# Side-chain swaps in an antibody Fv against a bacterial cold shock protein

Target, a cold shock protein of the CspA family: MVKGSVKNWNADRGYGFIISDEGDDIFVNANDLHISLQKRGLREGDRVKFDIKTDMKGDRAVNVRLDV

Starting binder, an antibody Fv: VH: QVQLQQSGPELVRPGVSVKISCKGSGYTFTNYQMHWVKQSHAKSLEWIGVFFPYSGESNYNQKFKGRATMTVDKSSSTAYMELARLTSEDSAIYYCARAPDSPGSPLIFDYWGQGTSVTVSS VL: DIVLTQSPASLAVSLGQRATISCRASESLLFDTTNDLNWFQQKPGQPPKLLISAASNLESGVPARFIGSGSGTDFSLNIHPVEEDDTAMYFCQQIRDGPLTFGGGTKLEIK

Here is the predicted structure of the unmutated complex.
């Protein structure tokens, strides 16, 4: 589980980027938000917590939730 | 008082579709996610998917994607789940269940419909 | 998919004794400080009813004799003292990762 802040979010296209607390730039897709967050989506500056999934294209954020 | 009222039992032949309704009352329909769950005779529970009435979005268990279709009618506070190309393995009780759709709310199924029995006879 | 394995498949417990139901997850359900594990009770002919959320949080209106515990991959539901009304199927559910999944169920009978 990793924490970070939403750098940007494109609501119309359903993707964005998170800056992890370690400084990494991590891709996030709307489909990878946790079910508890899917109605709201993300907003620039949101504090978030998430898992990192690694595949052949690189790392992405999954199961993303707000860190309140 | 919160209530989820489902449509009645279905007896159908293989290869056809069934469409189950779930009418919510006693709460603001668009403030809650609507989930669908299958319970077979083996008593196992399988999550079919979720529909978000506020946004119109949905998320399906891959096992049911392409056969199950979830929709809502906001004006009647009614959710629907249609299952296509039925086989005997689809004979089960199907439930609707709601969960809060607010930021920070826990993902919990706090109210369930009474269930709809579907029997697929050959 | 996260697999939840419940044990035992069924048990019979004398009135007033303790029933213990186990749920083991194929992956950790811990997320931050919360375990994403719920417990449901299902009496014959009825839909499931939520008993416990976040592994240990007792839902409103549920008797305190239902106690959920565990973390990570190993969870339990304890019922003490067992009452006649507790005859039911019990299911664990994970909400950690999609698709949402349930355990295979445990049948509790009162003797």
């Amino acid at each position: 589980m990793v924490k970070g802040s939403v750098k940007n979010w494109n609501a119309d296209r359903g993707y964005g980027f998170i800056i992890s607390d370690e400084g990494d730039d991590i891709f996030v897709n709307a489909n990878d938000l946790h079910i508890s967050l899917q109605k709201r989506g993300l907003r620039e500056g949101d504090r978030v917590k998430f898992d990192i999934k690694t595949d052949m294209k690189g790392d992405r954020a999954v199961n993303v939730r707000l860190d309140v | 008082q919160v209530q989820l009222q489902q449509s009645g039992p279905e007896l159908v032949r293989p290869g056809v579709s069934v469409k189950i309704s779930c009418k919510g009352s006693g709460y603001t329909f668009t403030n809650y996610q609507m989930h669908w769950v299958k319970q077979s005779h083996a008593k196992s529970l399988e999550w079919i998917g979720v529909f978000f009435p506020y946004s119109g979005e949905s998320n399906y268990n891959q096992k049911f994607k392409g056969r199950a279709t979830m929709t809502v009618d906001k004006s009647s506070s009614t959710a629907y789940m249609e299952l296509a190309r039925l086989t005997s393995e689809d004979s089960a009780i199907y439930y609707c269940a709601r969960a809060p759709d607010s930021p920070g709310s826990p993902l919990i199924f706090d109210y369930w419909g009474q269930g709809t029995s579907v029997t697929v006879s050959s | 998919d996260i697999v939840l394995t419940q044990s035992p498949a069924s048990l019979a417990v004398s009135l007033g004794q303790r029933a213990t139901i186990s749920c083991r997850a194929s992956e950790s359900l811990l997320f931050d400080t919360t375990n994403d594990l719920n417990w449901f009770q299902q009496k014959p002919g009825q839909p499931p009813k939520l008993l416990i959320s976040a592994a240990s949080n007792l839902e409103s209106g549920v008797p305190a004799r239902f106690i959920g515990s565990g973390s990570g991959t190993d969870f339990s539901l304890n019922i003490h003292p067992v009452e006649e009304d507790d005859t039911a199927m019990y299911f664990c559910q994970q909400i950690r990762d999609g698709p949402l999944t349930f355990g295979g169920g445990t049948k509790l009978e009162i003797k």

The site took in a short helix from Ile35 to Arg40, strand residues Lys3, Lys49, Phe50 and Asp51, and loop residues Met1, His34, Asn63 and Arg65 through Val68. The heavy chain faced mainly the helix, and the light chain mainly the strands and loops.

Binder residues carry the prefix H: or L: for the heavy or light chain, and target residues have none. Numbering runs sequentially along each chain, without an antibody numbering scheme. Every binding outcome here came from scoring the interface of a predicted structure, so neither structures nor outcomes were measured. Each round made one swap in the incumbent, the best design up to that point, and was judged against it.

## Target Lys39 and the light-chain loops

Round 1 swapped H:Tyr54 to Asp in CDR-H2, and with this edit the binder was predicted to bind the target more strongly. The tyrosine had rested against Lys39. Aspartate kept that contact and added a salt bridge to the lysine, so the gain plausibly came from giving a positive side chain a negative partner.

The surroundings shifted too. H:Phe52 came against Lys39, and both H:Asn59 and the backbone of H:Ser58 gained hydrogen bonds to Gln38, while H:Asp101 lost its backbone hydrogen bond to Lys39. The variant became the incumbent.

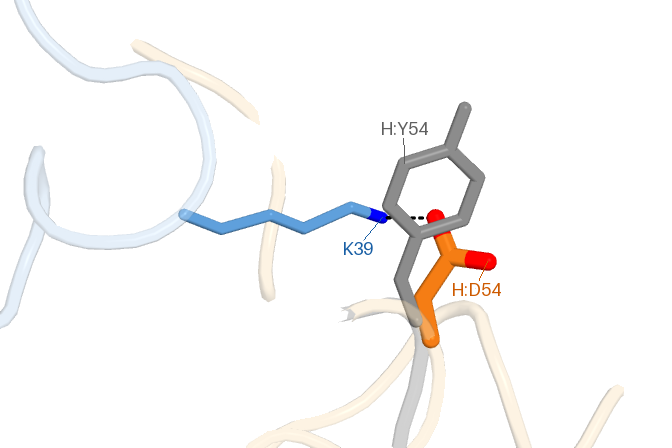
H:Tyr54 to Asp beside target Lys39, with the old side chain in gray, the new one in orange and the target in blue. In every panel, a dashed line is a polar contact in that particular model; the text counts only contacts that most of the models share.

Round 2 changed L:Asp32 to Glu in CDR-L1, which in the predictions appeared to compromise binding. The aspartate had lain against Met1 and Lys49 and formed a salt bridge with Lys49, close to the like charge of Asp67. Glutamate bridged to both Lys3 and Lys49 and stayed near Met1 and Asp67, but it no longer packed against Lys49. Since the charge was unchanged, the extra methylene probably made for a poorer fit. L:Asp32 was kept.

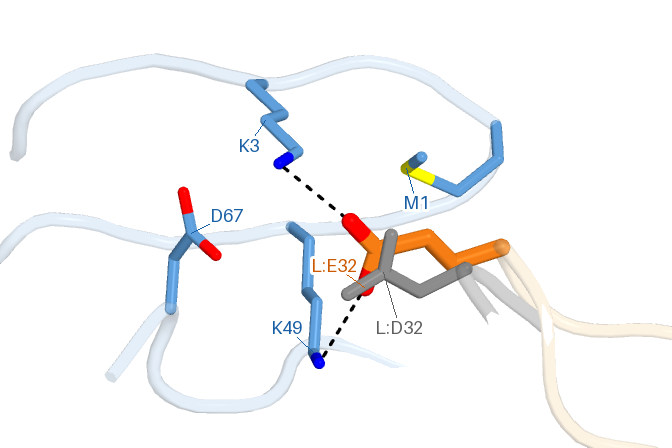
L:Asp32 to Glu among target Met1, Lys3, Lys49 and Asp67.

Round 3 tried L:Arg96 to Asn in CDR-L3, a swap computed to strongly disfavor binding. In the incumbent, the arginine made a salt bridge with Asp51 and a backbone hydrogen bond to Asn63. The variant could not be placed reliably on the target, so its contacts were unknown. Asparagine is short and neutral, which made loss of the pairing with Asp51 the likely cause. The incumbent stood.

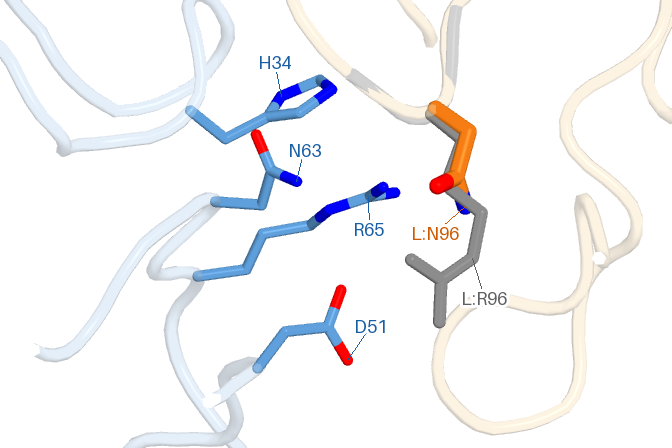
L:Arg96 to Asn, laid onto the earlier design's pose, with target His34, Asp51, Asn63 and Arg65.

Round 4 swapped L:Phe31 to Asn in CDR-L1, and the edited binder was expected to bind far less strongly. The phenyl ring had nestled among Met1, Lys49, Phe50 and Arg65. Lysine and arginine have long hydrocarbon stems, so even this charged patch could offer a ring a nonpolar seat. No trustworthy pose emerged for the variant, but a small polar amide presumably could not fill that space. The swap was dropped.

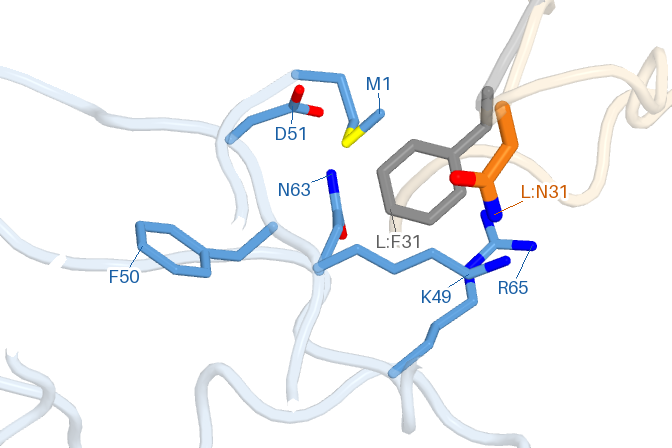
L:Phe31 to Asn, overlaid on the earlier design's pose, with target Met1, Lys49, Phe50, Asp51, Asn63 and Arg65.

Round 5 changed L:Asp32 to Val, which appeared to compromise modelled binding severely. The prediction did not settle on a dependable complex. Valine is uncharged and branched near the backbone, and it could not have kept the aspartate's salt bridge to Lys49. Taken with the glutamate result, this suggested that the position needed both a negative charge and a short side chain. L:Asp32 again stayed.

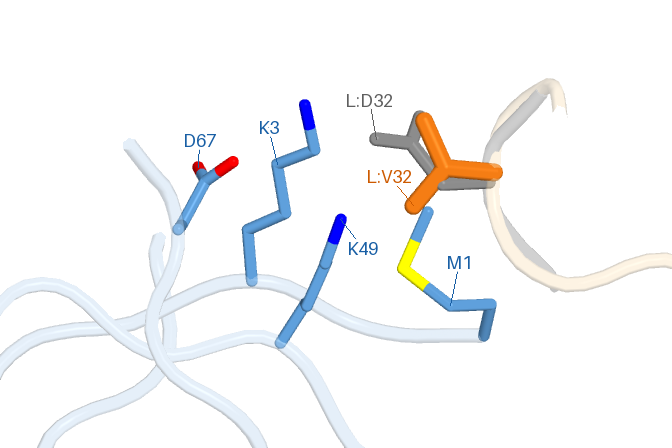
L:Asp32 to Val, placed on the earlier design's pose, with target Met1, Lys3, Lys49 and Asp67.

## CDR-H1 and CDR-H2 along the helix

Round 6 tried H:Asp54 to Ala, which was predicted to disfavor binding. Alanine still touched Lys39 but could not form the salt bridge. The backbone hydrogen bond from H:Ser58 to Gln38 also went, as did the contact of H:Leu107 with His34. Both the large tyrosine and the small alanine had now reached Lys39 and ranked below aspartate, which pointed to charge more than size as the useful property here. The incumbent kept H:Asp54.

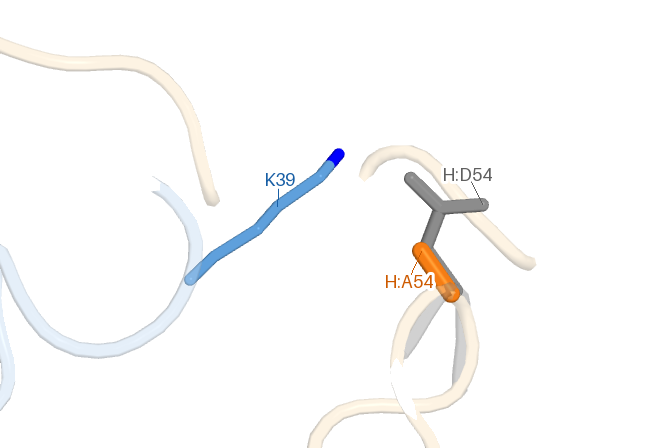
H:Asp54 to Ala next to target Lys39.

Round 7 swapped H:Thr30 to Gln in CDR-H1, and the resulting binder was predicted to bind about as strongly as the incumbent. Threonine only grazed Lys39, and the longer glutamine did no more. H:Leu107 lost its contact with His34 at no evident cost. The position seemed too peripheral for extra reach to matter, and the swap was not carried forward.

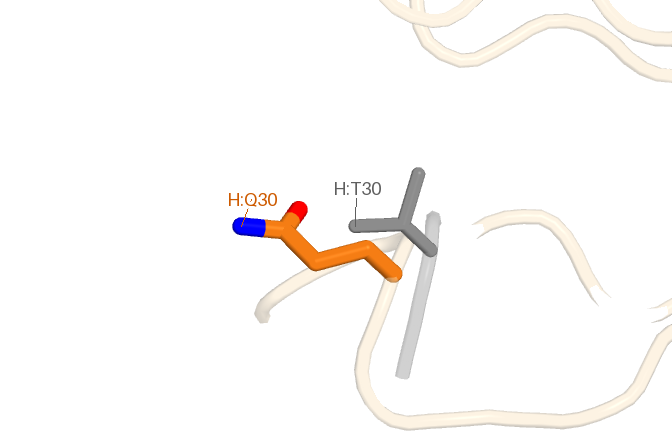
H:Thr30 to Gln, with no target residue close enough to be drawn.

Round 8 changed H:Asn59 to Tyr in CDR-H2, and by the calculations this appeared to compromise binding badly. Asparagine had made a hydrogen bond to Gln38. Tyrosine also made one and packed against Gln38 as well, so locally it looked no poorer. Elsewhere, however, H:Ser58 lost its backbone hydrogen bond to Gln38 and L:Asp97 stopped packing against Asn63. The bulky ring may have nudged the target out of place, although these changes did not fully explain so large a drop. H:Asn59 was retained.

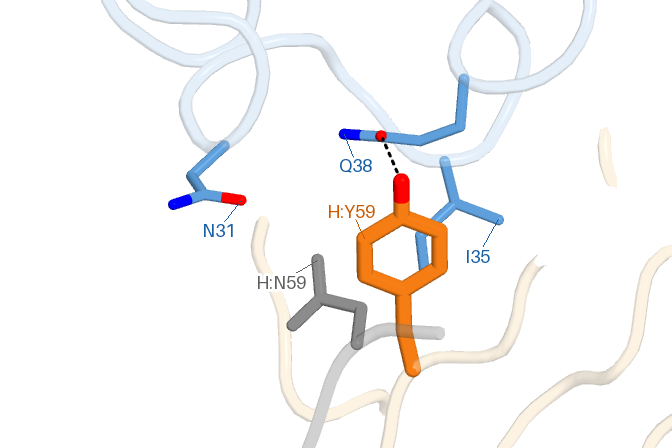
H:Asn59 to Tyr with target Asn31, Ile35 and Gln38.

Round 9 tried H:Thr30 to Ser, which had an essentially neutral influence on computed binding. Threonine's glancing contact with Lys39 gave way to no lasting contact at all, and H:Leu107 again came away from His34. With a longer and a smaller polar residue both tolerated, this side chain probably contributed little. The incumbent was unchanged.

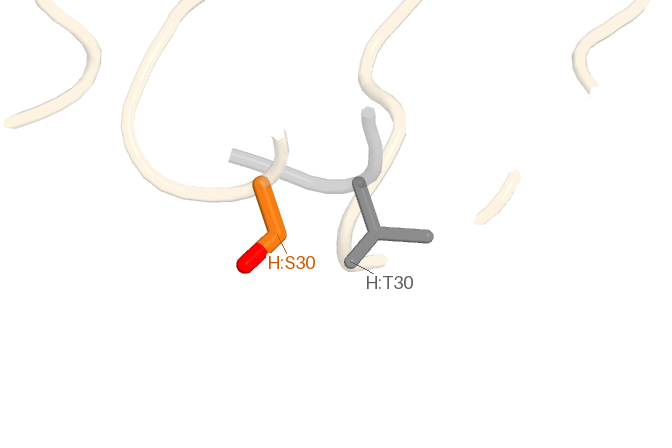
H:Thr30 to Ser, with no target residue near enough to appear.

## Around target Asp51 and Lys39

Round 10 swapped L:Arg96 to Asp, after which the binder was predicted to bind far less strongly. The arginine had supplied the salt bridge to Asp51 and a backbone hydrogen bond to Asn63, whereas the variant gave no reliable binding geometry. An aspartate here would be expected to repel Asp51. Neutral asparagine had also fared very poorly, so the simplest reading of both rounds was that the long, positive side chain itself mattered. L:Arg96 stayed.

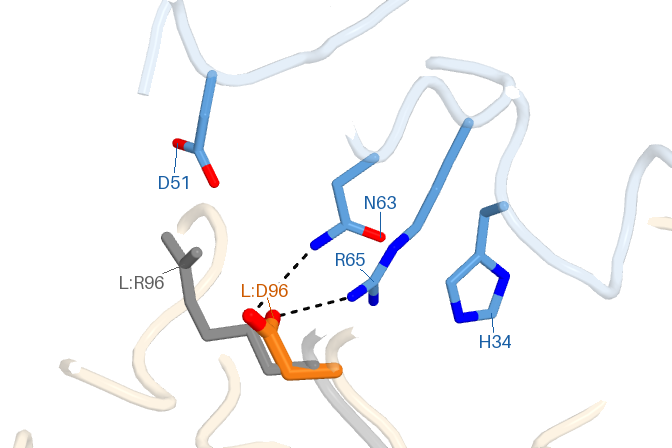
L:Arg96 to Asp with target His34, Asp51, Asn63 and Arg65.

Round 11 changed H:Ser55 to Asn in CDR-H2, which appeared to boost predicted binding. Serine had made no consistent contact with the target. The somewhat longer asparagine reached Lys39 and lay against it, next to H:Asp54. It probably helped to enclose the lysine while keeping the surroundings polar enough for a charged group. This variant became the incumbent, carrying both H:Asp54 and H:Asn55.

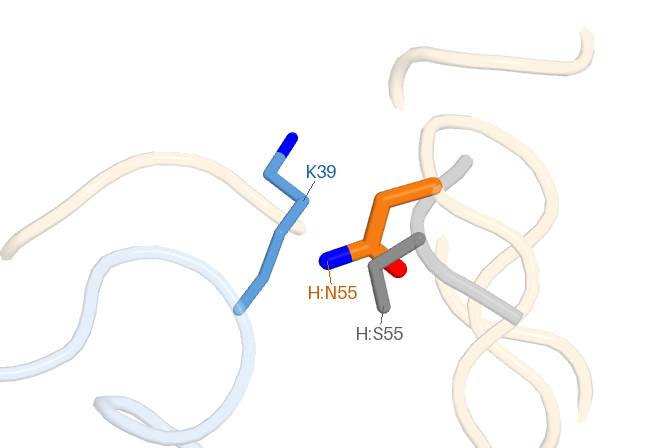
H:Ser55 to Asn beside target Lys39.

Round 12 tried H:Asp101 to Asn in CDR-H3, a swap that heavily disfavored binding in the models. In the current incumbent, the aspartate packed against Lys39 and held it through a salt bridge and a backbone hydrogen bond. Asparagine kept only the packing. H:Asn55 also lost touch with Lys39, and H:Leu107 with His34.

Aspartate and asparagine are nearly the same shape, so the loss of charge was the likely cause. H:Asp54 was still present, which suggested that it could not make up for the missing acid in CDR-H3. The swap was discarded.

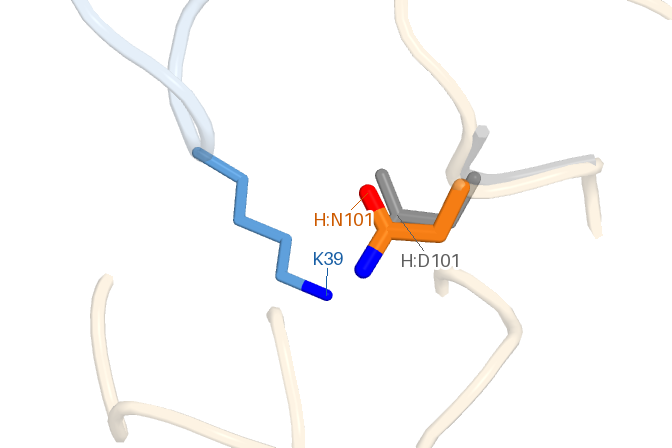
H:Asp101 to Asn next to target Lys39.

Round 13 swapped H:Glu57 to Gln in CDR-H2, and this binder was expected to bind about as strongly as the incumbent. Both side chains merely brushed Gln38 and Lys39. As in the previous round, an acid became its amide, but this acid had no salt bridge to lose. Negative charge near Lys39 seemed to count mainly where it engaged the lysine directly. H:Glu57 remained.

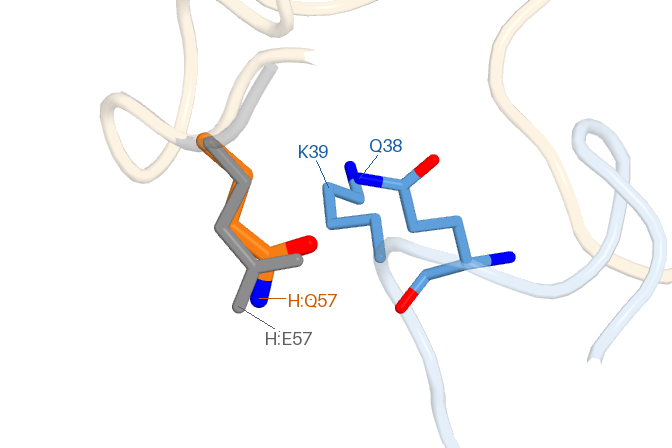
H:Glu57 to Gln with target Gln38 and Lys39.

## The CDR3 loops and the edge of CDR-H2

Round 14 changed L:Leu100 to Val in CDR-L3, which appeared to be neutral in the predictions. Leucine had sat against Ile35, and the shorter valine scarcely reached it. Meanwhile L:Arg96 gained a backbone hydrogen bond to Arg65, and L:Asp97 came close to the like charge of Asp51. These shifts may have offset each other, or heavy-chain residues such as H:Trp47 may have covered Ile35 well enough. The incumbent kept its leucine.

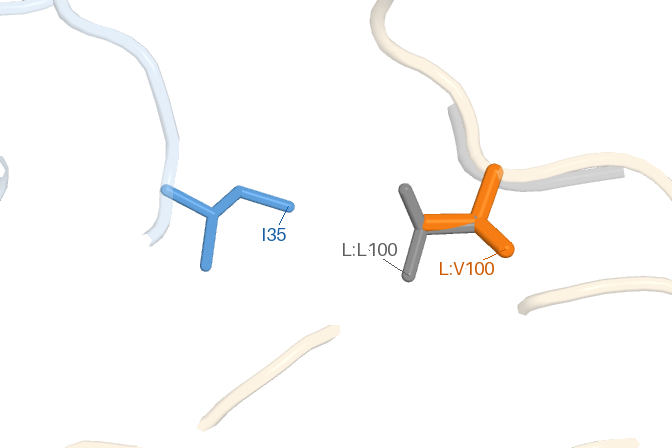
L:Leu100 to Val beside target Ile35.

Round 15 tried H:Gly104 to Leu in CDR-H3, which was computed to favor binding. Glycine, having no side chain, had made no stable contact with the target. Leucine reached Leu66 and Val68 at the target's C-terminal end, and the neighbouring H:Pro103 also came against Leu66. Burying these nonpolar surfaces together was the probable source of the gain. The variant became the incumbent.

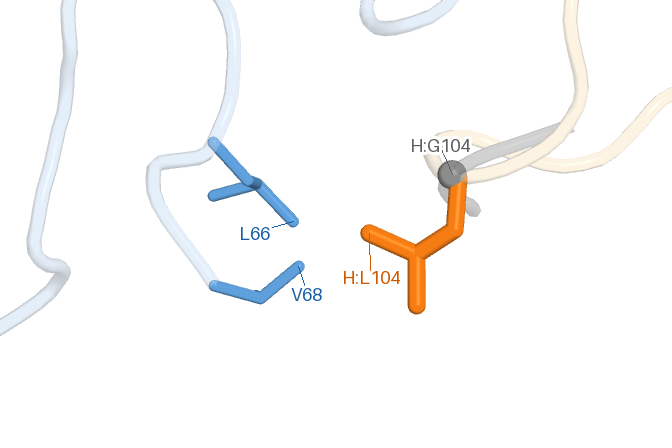
H:Gly104 to Leu with target Leu66 and Val68.

Round 16 repeated H:Glu57 to Gln, now with H:Leu104 in place, and the edited binder was predicted to bind just about as strongly. Glutamate and glutamine again only skimmed Gln38 and Lys39, so the change in CDR-H3 had apparently given this position no larger role. The swap was not kept.

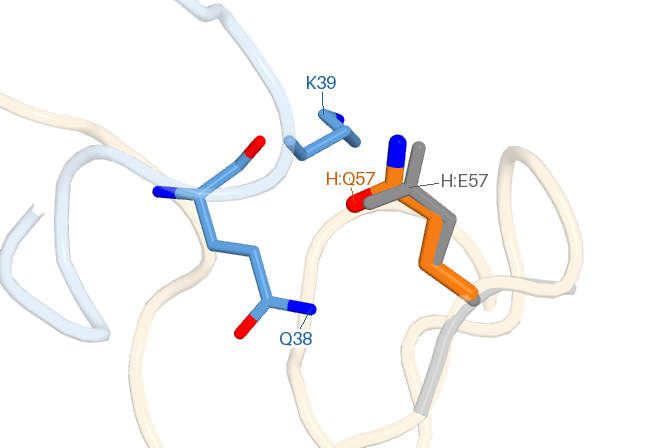
H:Glu57 to Gln, shown near target Gln38 and Lys39.

## The whole interface

The best design overall came from round 15. It carried H:Tyr54 to Asp, H:Ser55 to Asn and H:Gly104 to Leu, with the light chain unchanged. Its interface was modelled with confidence, and its predicted binding ranked far above that of the starting design.

Final binder: VH: QVQLQQSGPELVRPGVSVKISCKGSGYTFTNYQMHWVKQSHAKSLEWIGVFFPDNGESNYNQKFKGRATMTVDKSSSTAYMELARLTSEDSAIYYCARAPDSPLSPLIFDYWGQGTSVTVSS VL: DIVLTQSPASLAVSLGQRATISCRASESLLFDTTNDLNWFQQKPGQPPKLLISAASNLESGVPARFIGSGSGTDFSLNIHPVEEDDTAMYFCQQIRDGPLTFGGGTKLEIK

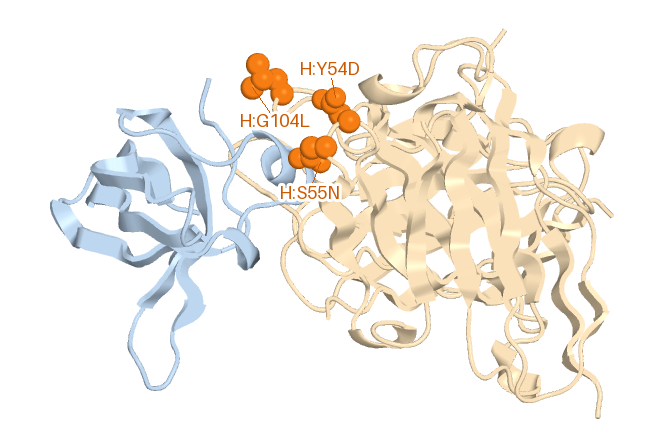
The whole final complex, with the target in pale blue, the binder in pale orange and the side chains that differ from the start as orange spheres.

Along the target's helix, the predictions favored surrounding Lys39 with direct partners: salt bridges from H:Asp54 and H:Asp101, and packing from H:Phe52 and H:Asn55. Gln38 was best served by the compact H:Asn59 together with the backbone of H:Ser58. Nonpolar residues met the nonpolar patches, with H:Leu104 on Leu66 and Val68, and H:Trp47, H:Leu107 and L:Leu100 on Ile35. Of the residues on Ile35 only L:Leu100 was varied, and it tolerated valine.

Across the strands, the predictions favored an aromatic ring at L:Phe31, a short acid at L:Asp32 facing Lys3 and Lys49, and the long, positive L:Arg96 opposite Asp51.

The swaps to avoid, by these models, were those that removed or reversed a salt-bridging charge, lengthened L:Asp32, replaced L:Phe31 with a small polar residue or put a bulky ring in place of H:Asn59. The polar swaps at H:Thr30 and H:Glu57, on the fringe of the site, made little difference. Predicted binding improved where a new side chain paired with a target charge or reached a nearby surface with chemistry to match.